Substitutions in an antibody Fv modelled against a DNA protection protein

The target was the DNA starvation/stationary phase protection protein from Eubacteriales.

Target sequence: MNLINKLNIFLADQQIFYVKLHNLHWYLAGSSFFTLHAKFEELYNQTATVADDVAERILALGGKPIGSVKKALEVSGVRELDDTKIAGQEAVNVLLADVKAFNEASKEIRGLAGEAGDGVTEDQFNGYVGAYEKLIWMLEAYLEK

Starting Fv, with heavy (HC) and light (LC) chains each numbered sequentially: VH: QVQLVQSGAELKKPGSSVKVSCKASGYTFTDYDMNWVKQAPGQGLEWIGRIDPENGETHYNQDFKDKATLTVDKSTNTAYMELSSLRSEDTAVYYCARKGLVGKYDWGQGTLVTVSS VL: DIQMTQSPSTLSASVGDRVTITCKASENGDIVVSWYQQKPGKAPKLLIYGDDILATGVPSRFSGSGSGTDFTLTISSLQPDDFATYYCGQRDDNTWTFGQGTKVEVK

Predicted structure:
Amino acid sequence: MNLINKLNIFLADQQIFYVKLHNLHWYLAGSSFFTLHAKFEELYNQTATVADDVAERILALGGKPIGSVKKALEVSGVRELDDTKIAGQEAVNVLLADVKAFNEASKEIRGLAGEAGDGVTEDQFNGYVGAYEKLIWMLEAYLEK
Amino acid sequence: QVQLVQSGAELKKPGSSVKVSCKASGYTFTDYDMNWVKQAPGQGLEWIGRIDPENGETHYNQDFKDKATLTVDKSTNTAYMELSSLRSEDTAVYYCARKGLVGKYDWGQGTLVTVSS
Amino acid sequence: DIQMTQSPSTLSASVGDRVTITCKASENGDIVVSWYQQKPGKAPKLLIYGDDILATGVPSRFSGSGSGTDFTLTISSLQPDDFATYYCGQRDDNTWTFGQGTKVEVK
Repeated sequence: MNLINKLNIFLADQQIFYVKLHNLHWYLAGSSFFTLHAKFEELYNQTATVADDVAERILALGGKPIGSVKKALEVSGVRELDDTKIAGQEAVNVLLADVKAFNEASKEIRGLAGEAGDGVTEDQFNGYVGAYEKLIWMLEAYLEK
Repeated sequence: QVQLVQSGAELKKPGSSVKVSCKASGYTFTDYDMNWVKQAPGQGLEWIGRIDPENGETHYNQDFKDKATLTVDKSTNTAYMELSSLRSEDTAVYYCARKGLVGKYDWGQGTLVTVSS
Repeated sequence: DIQMTQSPSTLSASVGDRVTITCKASENGDIVVSWYQQKPGKAPKLLIYGDDILATGVPSRFSGSGSGTDFTLTISSLQPDDFATYYCGQRDDNTWTFGQGTKVEVK
């Protein structure tokens, strides 16, 4: 019950984040354009894979994954962006806040899965924690002055 | 902690107007729409409209288009609803409500507006 | 505009009863429902969002279900604190629409 609800919130987050990364990819401006433009594309491709893997895990557990944009928006904690140009520093700050939230959600889901004896979900989200912590380090390194 | 604190109860005569305030705290005011909802005595909830505090853009329920005017003051993080040409059927509790993330709506405590001669 | 029709309008129940409240949308249009509890003199409190996701701090005896145009709030074992009025609600880009409410009262 609680695990499937948390998985669905995480899924909704990835679905909205996918669109948000496209916004960042398209509206990015400034001296970091070429590196961040490429990085945001890499990230939204990874996000699509994470969304599919989480949705299929929900199905395997007998749950119903969120599959509509309206329901994803109502459920997600990810804030959409306006369709306006964004500088690299601000774009990375926006991204960092979301990735930190995903890391905390991943730790919570990992813990719930462990308590439920669900080693498959636990292992999946342990992998996400590792990936998010690496990404956080990289984004913070970009923001250092 | 999100909080929406509304102005106090109002007793008004027919034909007058009233302006209800809703002061927001605990979040970035300009990031989320502010909604207003009417609840007449013994009745259900009726959406009045919403305002985008960033740019002042409004959307109204057609039934309230000529009754309510929504505004914001970004410097004080305060939303306002003005009701004009008050009539007895405007007697109600009026709520402000913010749509946040994760399907969460935060509601003000309500403001009773009483219209009587 | 989409209308939300709740039933029943009033429901008499005893502590321990299973309570079911339904909400029907006037047309199919990608409906996502929230459920609210309201006690006299208080603002509505969110119970369920996204059709079936329990809001933080809400007891697990509350559950939501449904899809398309037909949605249900269930209280598995009614408690004294659950005597209140319940509303379904849905939003689209332009409107926020509520059902008429269901008052759950002591039998």

All structures and binding effects described here were predicted by computation, and none was measured.

Design 1. The starting Fv, as the initial baseline, received LC Tyr49Arg and LC Asp52Leu. Framework residue Tyr49 had packed against target Val75, while Asp52 in CDR-L2 had only grazed target Asn5 and Lys71. The modelled interface deteriorated sharply, and no reliable binding pose emerged. Replacing an aromatic ring with a cation beside a hydrophobic valine was a plausible cause, as was removing an acid near a lysine.

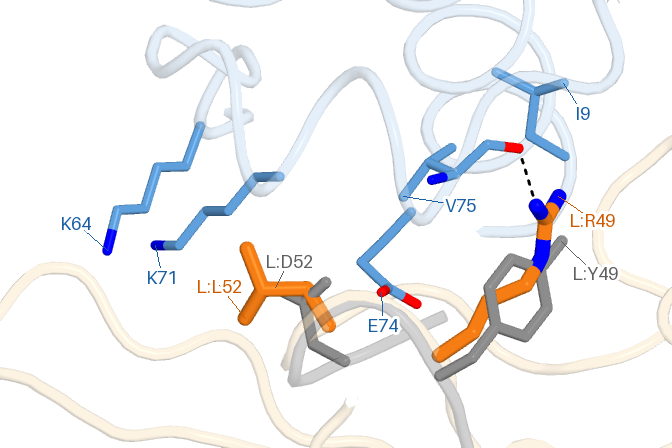
LC Tyr49Arg and Asp52Leu are shown with target Lys71, Glu74 and Val75, with old side chains in gray, new ones in orange and target residues in blue. The close-ups each come from a single predicted structure, whose polar contacts are dashed; some don't hold up in repeat predictions, and the text doesn't count them.

Design 2. LC Asp51Trp and LC Ile53Val were introduced together in CDR-L2. Asp51 had rested against target Lys71 and formed a salt bridge with it, and Ile53 had packed on target Ile9 and Val75. The design was predicted to bind far worse and could not be placed confidently on the target. Tryptophan offered bulk but no charge to pair with the lysine, and valine had less reach than isoleucine, so either change could have contributed.

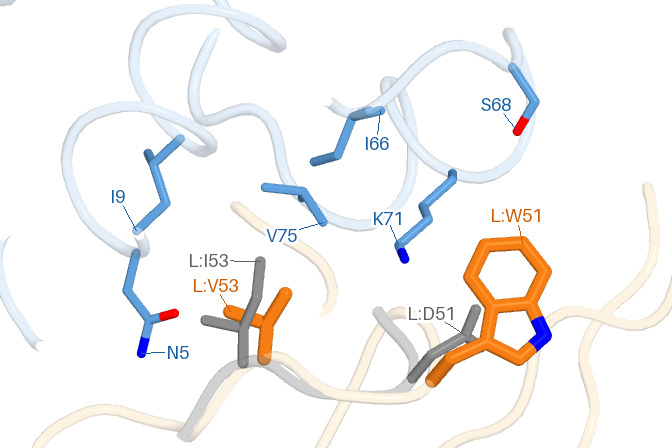
LC Asp51Trp and Ile53Val are superposed on the baseline pose near target Ile9, Lys71 and Val75.

Design 3. LC Val32Leu was paired with LC Asp51Asn. Val32 in CDR-L1 had lain against Lys70, Lys71 and Glu74 on a target helix, and Asp51 had supplied the salt bridge to Lys71. Predicted binding was greatly reduced, with no dependable pose. Asparagine keeps roughly the shape of aspartate without its charge, which suggested that the acid mattered, although the larger leucine could not be excluded as a cause.

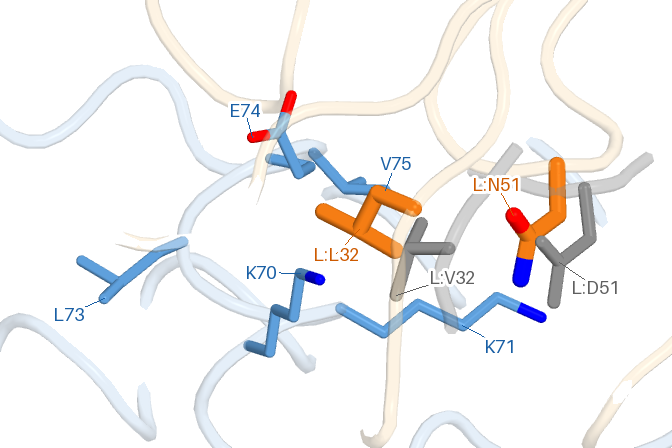
LC Val32Leu and Asp51Asn are superposed on the baseline pose beside target Lys70, Lys71 and Glu74.

Design 4. The single substitution LC Ile53Tyr altered the side chain that had packed on target Ile9 and Val75. This design came out behind in the prediction, and its position on the target was uncertain. A branched aliphatic side chain probably fitted this small hydrophobic patch better than a long, flat ring with a polar tip.

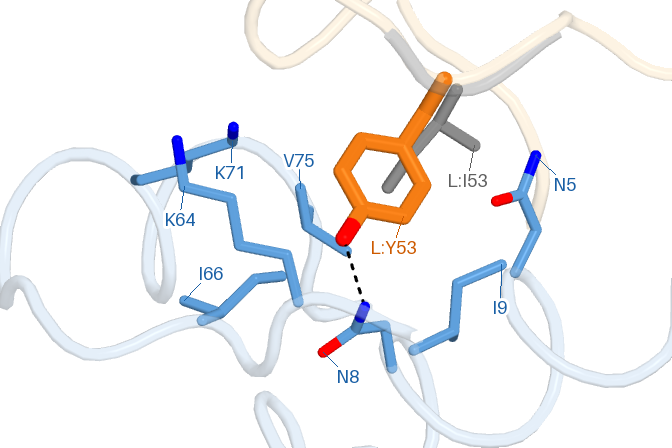
LC Ile53Tyr is shown among target Asn5, Ile9 and Val75.

Design 5. CDR-H3 received HC Gly103Leu and HC Tyr105Arg. Gly103 had made a main-chain hydrogen bond to the backbone of target Glu74, a residue that Tyr105 had only brushed. The pair was expected to reduce affinity, and the model settled on no convincing pose. Leucine may have crowded the close approach of the backbones, and any attraction between arginine and the glutamate was not enough to rescue the design.

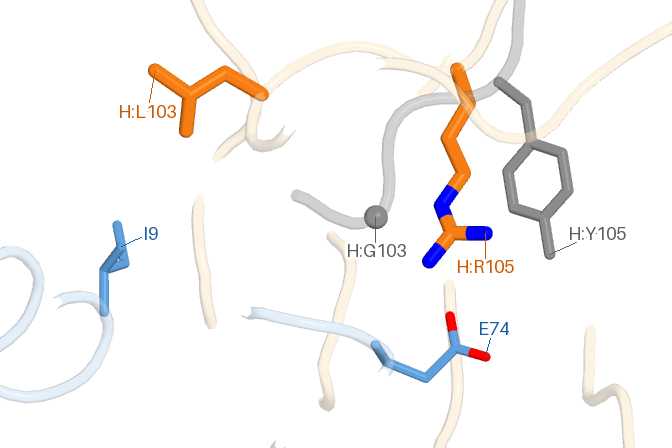
HC Gly103Leu and Tyr105Arg are superposed on the baseline pose with target Ile9 and Glu74.

Design 6. LC Asp30Arg, LC Asp52Glu and LC Leu54Gly were combined. Asp30 in CDR-L1 had packed on target Lys70 and hydrogen-bonded to it through the main chain. Asp52 had lightly touched target Asn5 and Lys71, and Leu54 had just reached Asn5. The design fell far behind in the prediction and lacked a trustworthy pose. Arginine beside Lys70 could have been repulsive, and glycine could have loosened CDR-L2, but these effects were not separable.

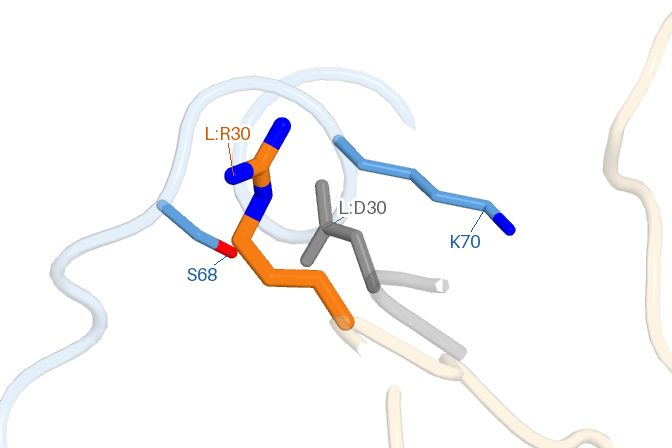
LC Asp30Arg is shown near target Ser68 and Lys70.

Design 7. LC Asp30Val changed the same CDR-L1 position alone, where aspartate had provided packing and a main-chain hydrogen bond to target Lys70. Predicted binding was essentially unchanged, and the baseline was kept. Valine preserved both interactions and also packed on target Ser68. Elsewhere, packing was lost between LC Tyr49 and target Val75, LC Asp51 and target Lys71, and LC Ile53 and target Ile9. The acid at position 30 appeared dispensable, perhaps because a backbone hydrogen bond does not require it.

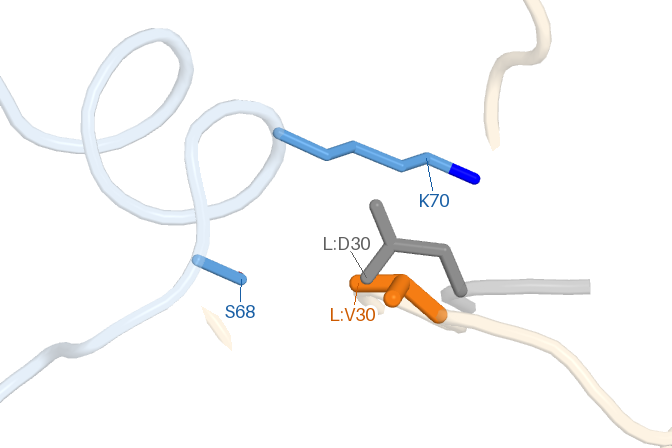
LC Asp30Val is shown beside target Ser68 and Lys70.

Design 8. HC Tyr32Lys replaced a CDR-H1 residue that had made only marginal contact with Arg79, in a target loop. A large reduction in affinity was predicted, and no reliable pose was found. Since the tyrosine had contributed little contact, the likelier explanation was repulsion between the new lysine and the arginine.

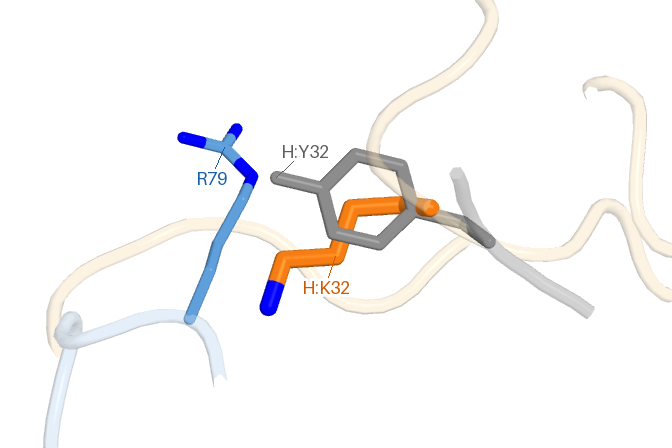
HC Tyr32Lys is shown with target Arg79.

Design 9. LC Tyr49Trp was combined with LC Gln90Trp. Tyr49 had packed on target Val75, and Gln90 in CDR-L3 had hydrogen-bonded to target Lys70. The modelled interface deteriorated severely, leaving the binding arrangement unresolved. The large indole rings may have been difficult to accommodate, and tryptophan lacks the side-chain oxygen with which glutamine can accept a hydrogen bond from lysine.

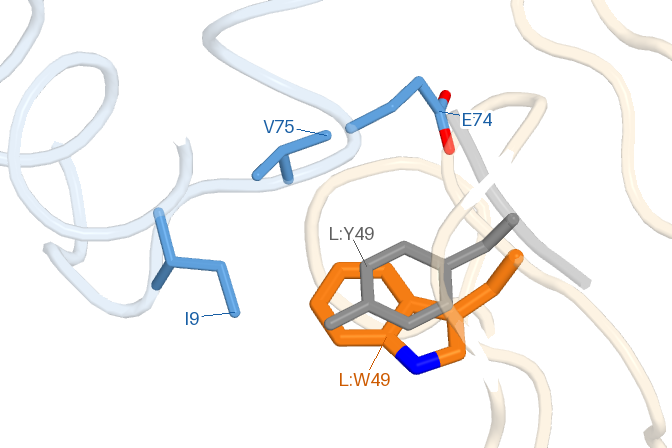
LC Tyr49Trp is superposed on the baseline pose near target Ile9, Glu74 and Val75.

Design 10. HC Tyr32Asp was made alone, at the tyrosine that had skimmed target Arg79. Predicted binding was improved, and this design became the baseline. Asp32 formed a salt bridge with Arg79, and another appeared between HC Lys99 and target Glu74. The opposite results for lysine and aspartate at one position strongly suggested that charge complementarity with Arg79 governed the preference.

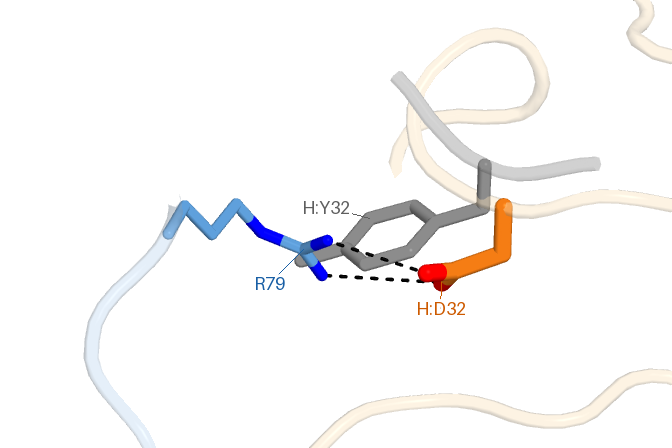
HC Tyr32Asp is shown with target Arg79.

Design 11. HC Glu54Lys and HC Val102Gly were added to the baseline carrying HC Asp32. Glu54 in CDR-H2 had no persistent target contact, and Val102 in CDR-H3 now only skirted target Val75, Ser76 and Gly77. The design came out far ahead in the prediction, and both substitutions were carried into the new baseline. Gly102 made a backbone-to-backbone hydrogen bond with target Ser76, as valine had in the starting Fv, while Lys54 just reached target Asp82. Hydrogen bonds from HC Tyr105 to target Glu74 and from the LC Gly50 backbone to target Lys71 were lost. Glycine may have eased the approach to the target loop, and lysine may have suited the nearby acid, but neither was tested alone.

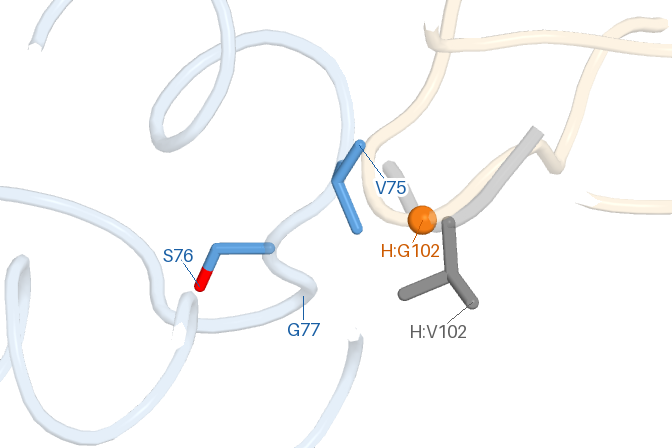
HC Val102Gly is shown beside target Val75, Ser76 and Gly77.

Design 12. HC Gly102Asp was introduced with LC Val32Tyr. Gly102 had made the backbone bond to target Ser76, and Val32 had packed on target Lys70, Lys71 and Glu74. The result was predicted to bind worse than the baseline. Asp102 packed on target Gly77 but no longer bonded to Ser76. LC Tyr32 kept the packing of the valine and added a hydrogen bond to the Lys71 backbone. Salt bridges formed from HC Asp31 to target Arg79 and from LC Asp30 to Lys70, but LC Asp51 lost its hold on Lys71, and HC Arg98 came close to the like charge of Arg79. Losing the Ser76 bond was one plausible cost among several.

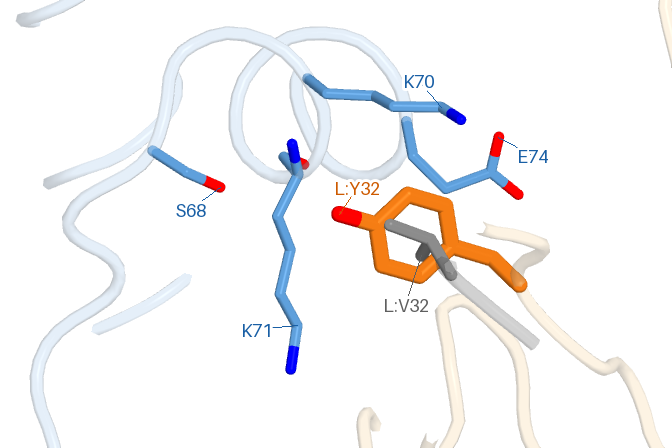
LC Val32Tyr is shown with target Lys70, Lys71 and Glu74.

Design 13. HC Leu101Ile was paired with LC Ala55Tyr. Leu101 in CDR-H3 had packed on target Gly77 and Arg79, whereas Ala55 in CDR-L2 had made no lasting contact. Predicted binding was reduced. Isoleucine packed on the same residues, and tyrosine found no steady partner. HC Lys54 gained a salt bridge to target Asp82, LC Gly50 recovered its backbone bond to target Lys71, and HC Arg98 approached Arg79. These mixed changes did not clearly explain the decline.

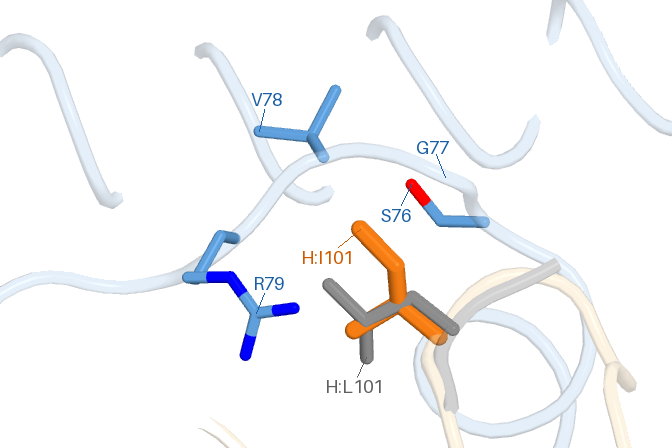
HC Leu101Ile is shown along the target loop from Ser76 to Arg79.

Design 14. HC Tyr105Asp changed a CDR-H3 residue that had only glancing contact with target Glu74 in this baseline. The prediction was about level, so the substitution was not retained. Aspartate made no steady target contact. Apparently little depended on the tyrosine in this setting, and the shorter acid may have stayed too far from the glutamate to be strongly repelled.

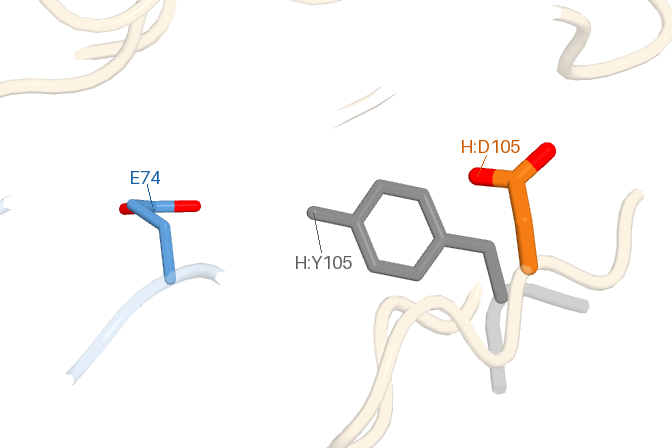
HC Tyr105Asp is shown with target Glu74.

Design 15. The reversion HC Asp32Tyr was combined with HC Leu101Pro. Asp32 had formed a salt bridge to target Arg79, and Leu101 had packed on target Gly77 and Arg79. The modelled interface deteriorated greatly. Tyr32 merely packed on Arg79, and Pro101 packed only on Gly77. HC Asp31 exchanged a backbone hydrogen bond to Arg79 for a salt bridge, while HC Lys54 paired with target Asp82 but also neared the positive charge of Arg79. Designs 8 and 10 pointed to the missing acid as a likely cause, although proline might have contributed.

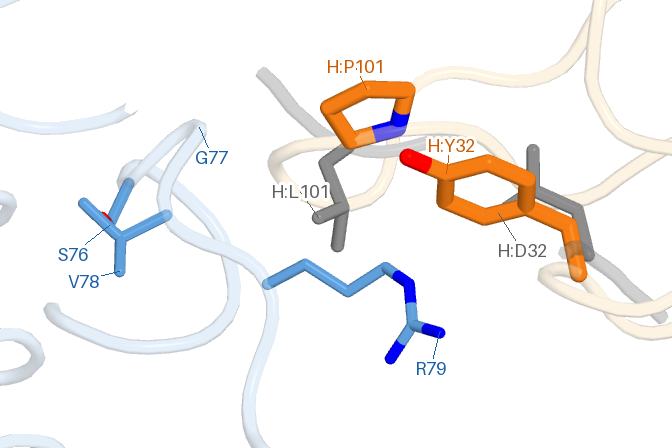
HC Leu101Pro and Asp32Tyr are shown with target Ser76, Gly77, Val78 and Arg79.

Design 16. HC Leu101Pro, HC Lys104Arg and LC Val32Leu were introduced into the baseline from design 11. Leu101 had packed on target Gly77 and Arg79, Lys104 in CDR-H3 had no stable contact, and Val32 had packed on target Lys70, Lys71 and Glu74. The combination was expected to enhance affinity and became the baseline. Pro101 and Leu32 kept the packing partners of their predecessors. Arg104 hydrogen-bonded to the Gly77 backbone, although both it and HC Arg98 lay near the like charge of Arg79. HC Asp31 traded its backbone bond to Arg79 for a salt bridge, HC Tyr105 bonded to Glu74 again, and LC Asp51 lost its packing and salt bridge with Lys71. The new arginine bond or a stiffer CDR-H3 may have helped, but no substitution could be credited individually. Proline and leucine were evidently tolerated here, which cast further suspicion on their companion substitutions in designs 15 and 3.

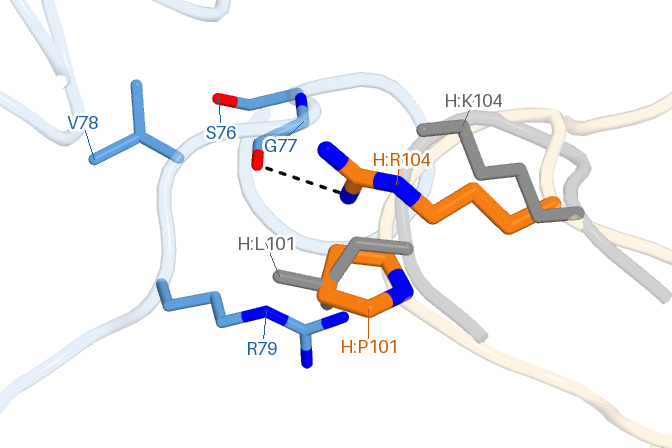
HC Leu101Pro and Lys104Arg are shown with target Ser76, Gly77, Val78 and Arg79.

Design 16 was the best overall, with a confidently modelled interface and far better predicted binding than the starting Fv. It carried HC Tyr32Asp, Glu54Lys, Leu101Pro, Val102Gly and Lys104Arg, together with LC Val32Leu.

Final sequence: VH: QVQLVQSGAELKKPGSSVKVSCKASGYTFTDDDMNWVKQAPGQGLEWIGRIDPKNGETHYNQDFKDKATLTVDKSTNTAYMELSSLRSEDTAVYYCARKGPGGRYDWGQGTLVTVSS VL: DIQMTQSPSTLSASVGDRVTITCKASENGDILVSWYQQKPGKAPKLLIYGDDILATGVPSRFSGSGSGTDFTLTISSLQPDDFATYYCGQRDDNTWTFGQGTKVEVK

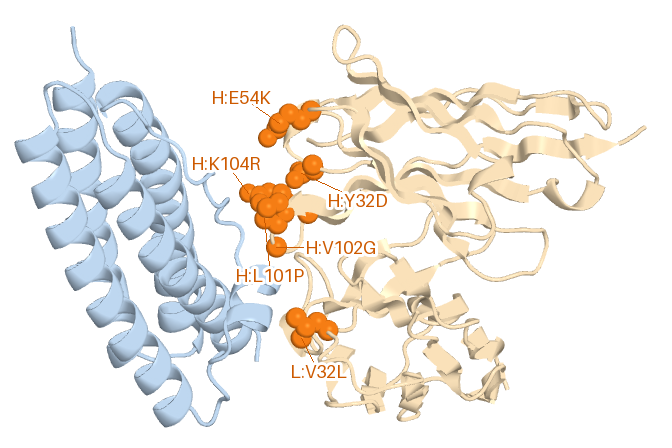
The whole final complex is shown with the target in pale blue, the binder in pale orange and side chains differing from the start as orange spheres.

For this target, the predictions favored negative charge facing Arg79, supplied by HC Asp31 and especially HC Asp32. Along the target's Ser76 and Gly77, they favored a CDR-H3 able to bond to the backbone, with glycine at HC 102, arginine at HC 104 and proline packing at HC 101, though these were adopted only in combinations. The target helix bearing Lys70, Lys71 and Glu74 was best met by an aliphatic residue at LC 32, main-chain hydrogen bonds from LC 30 and 50, and a CDR-L2 acid for Lys71, a role that passed from Asp51 to Asp52. LC Tyr49 and Ile53 suited the hydrophobic patch at target Ile9 and Val75, while LC 30 and HC 105 each tolerated a different side chain.

The predictions most directly disfavored lysine at HC 32 and tyrosine at LC 53. With less certainty, because other substitutions accompanied them, they also argued against removing the acid at LC 51, replacing LC Tyr49, placing arginine at LC 30 or tryptophan at LC 90, and giving up the glycines at HC 102 and 103.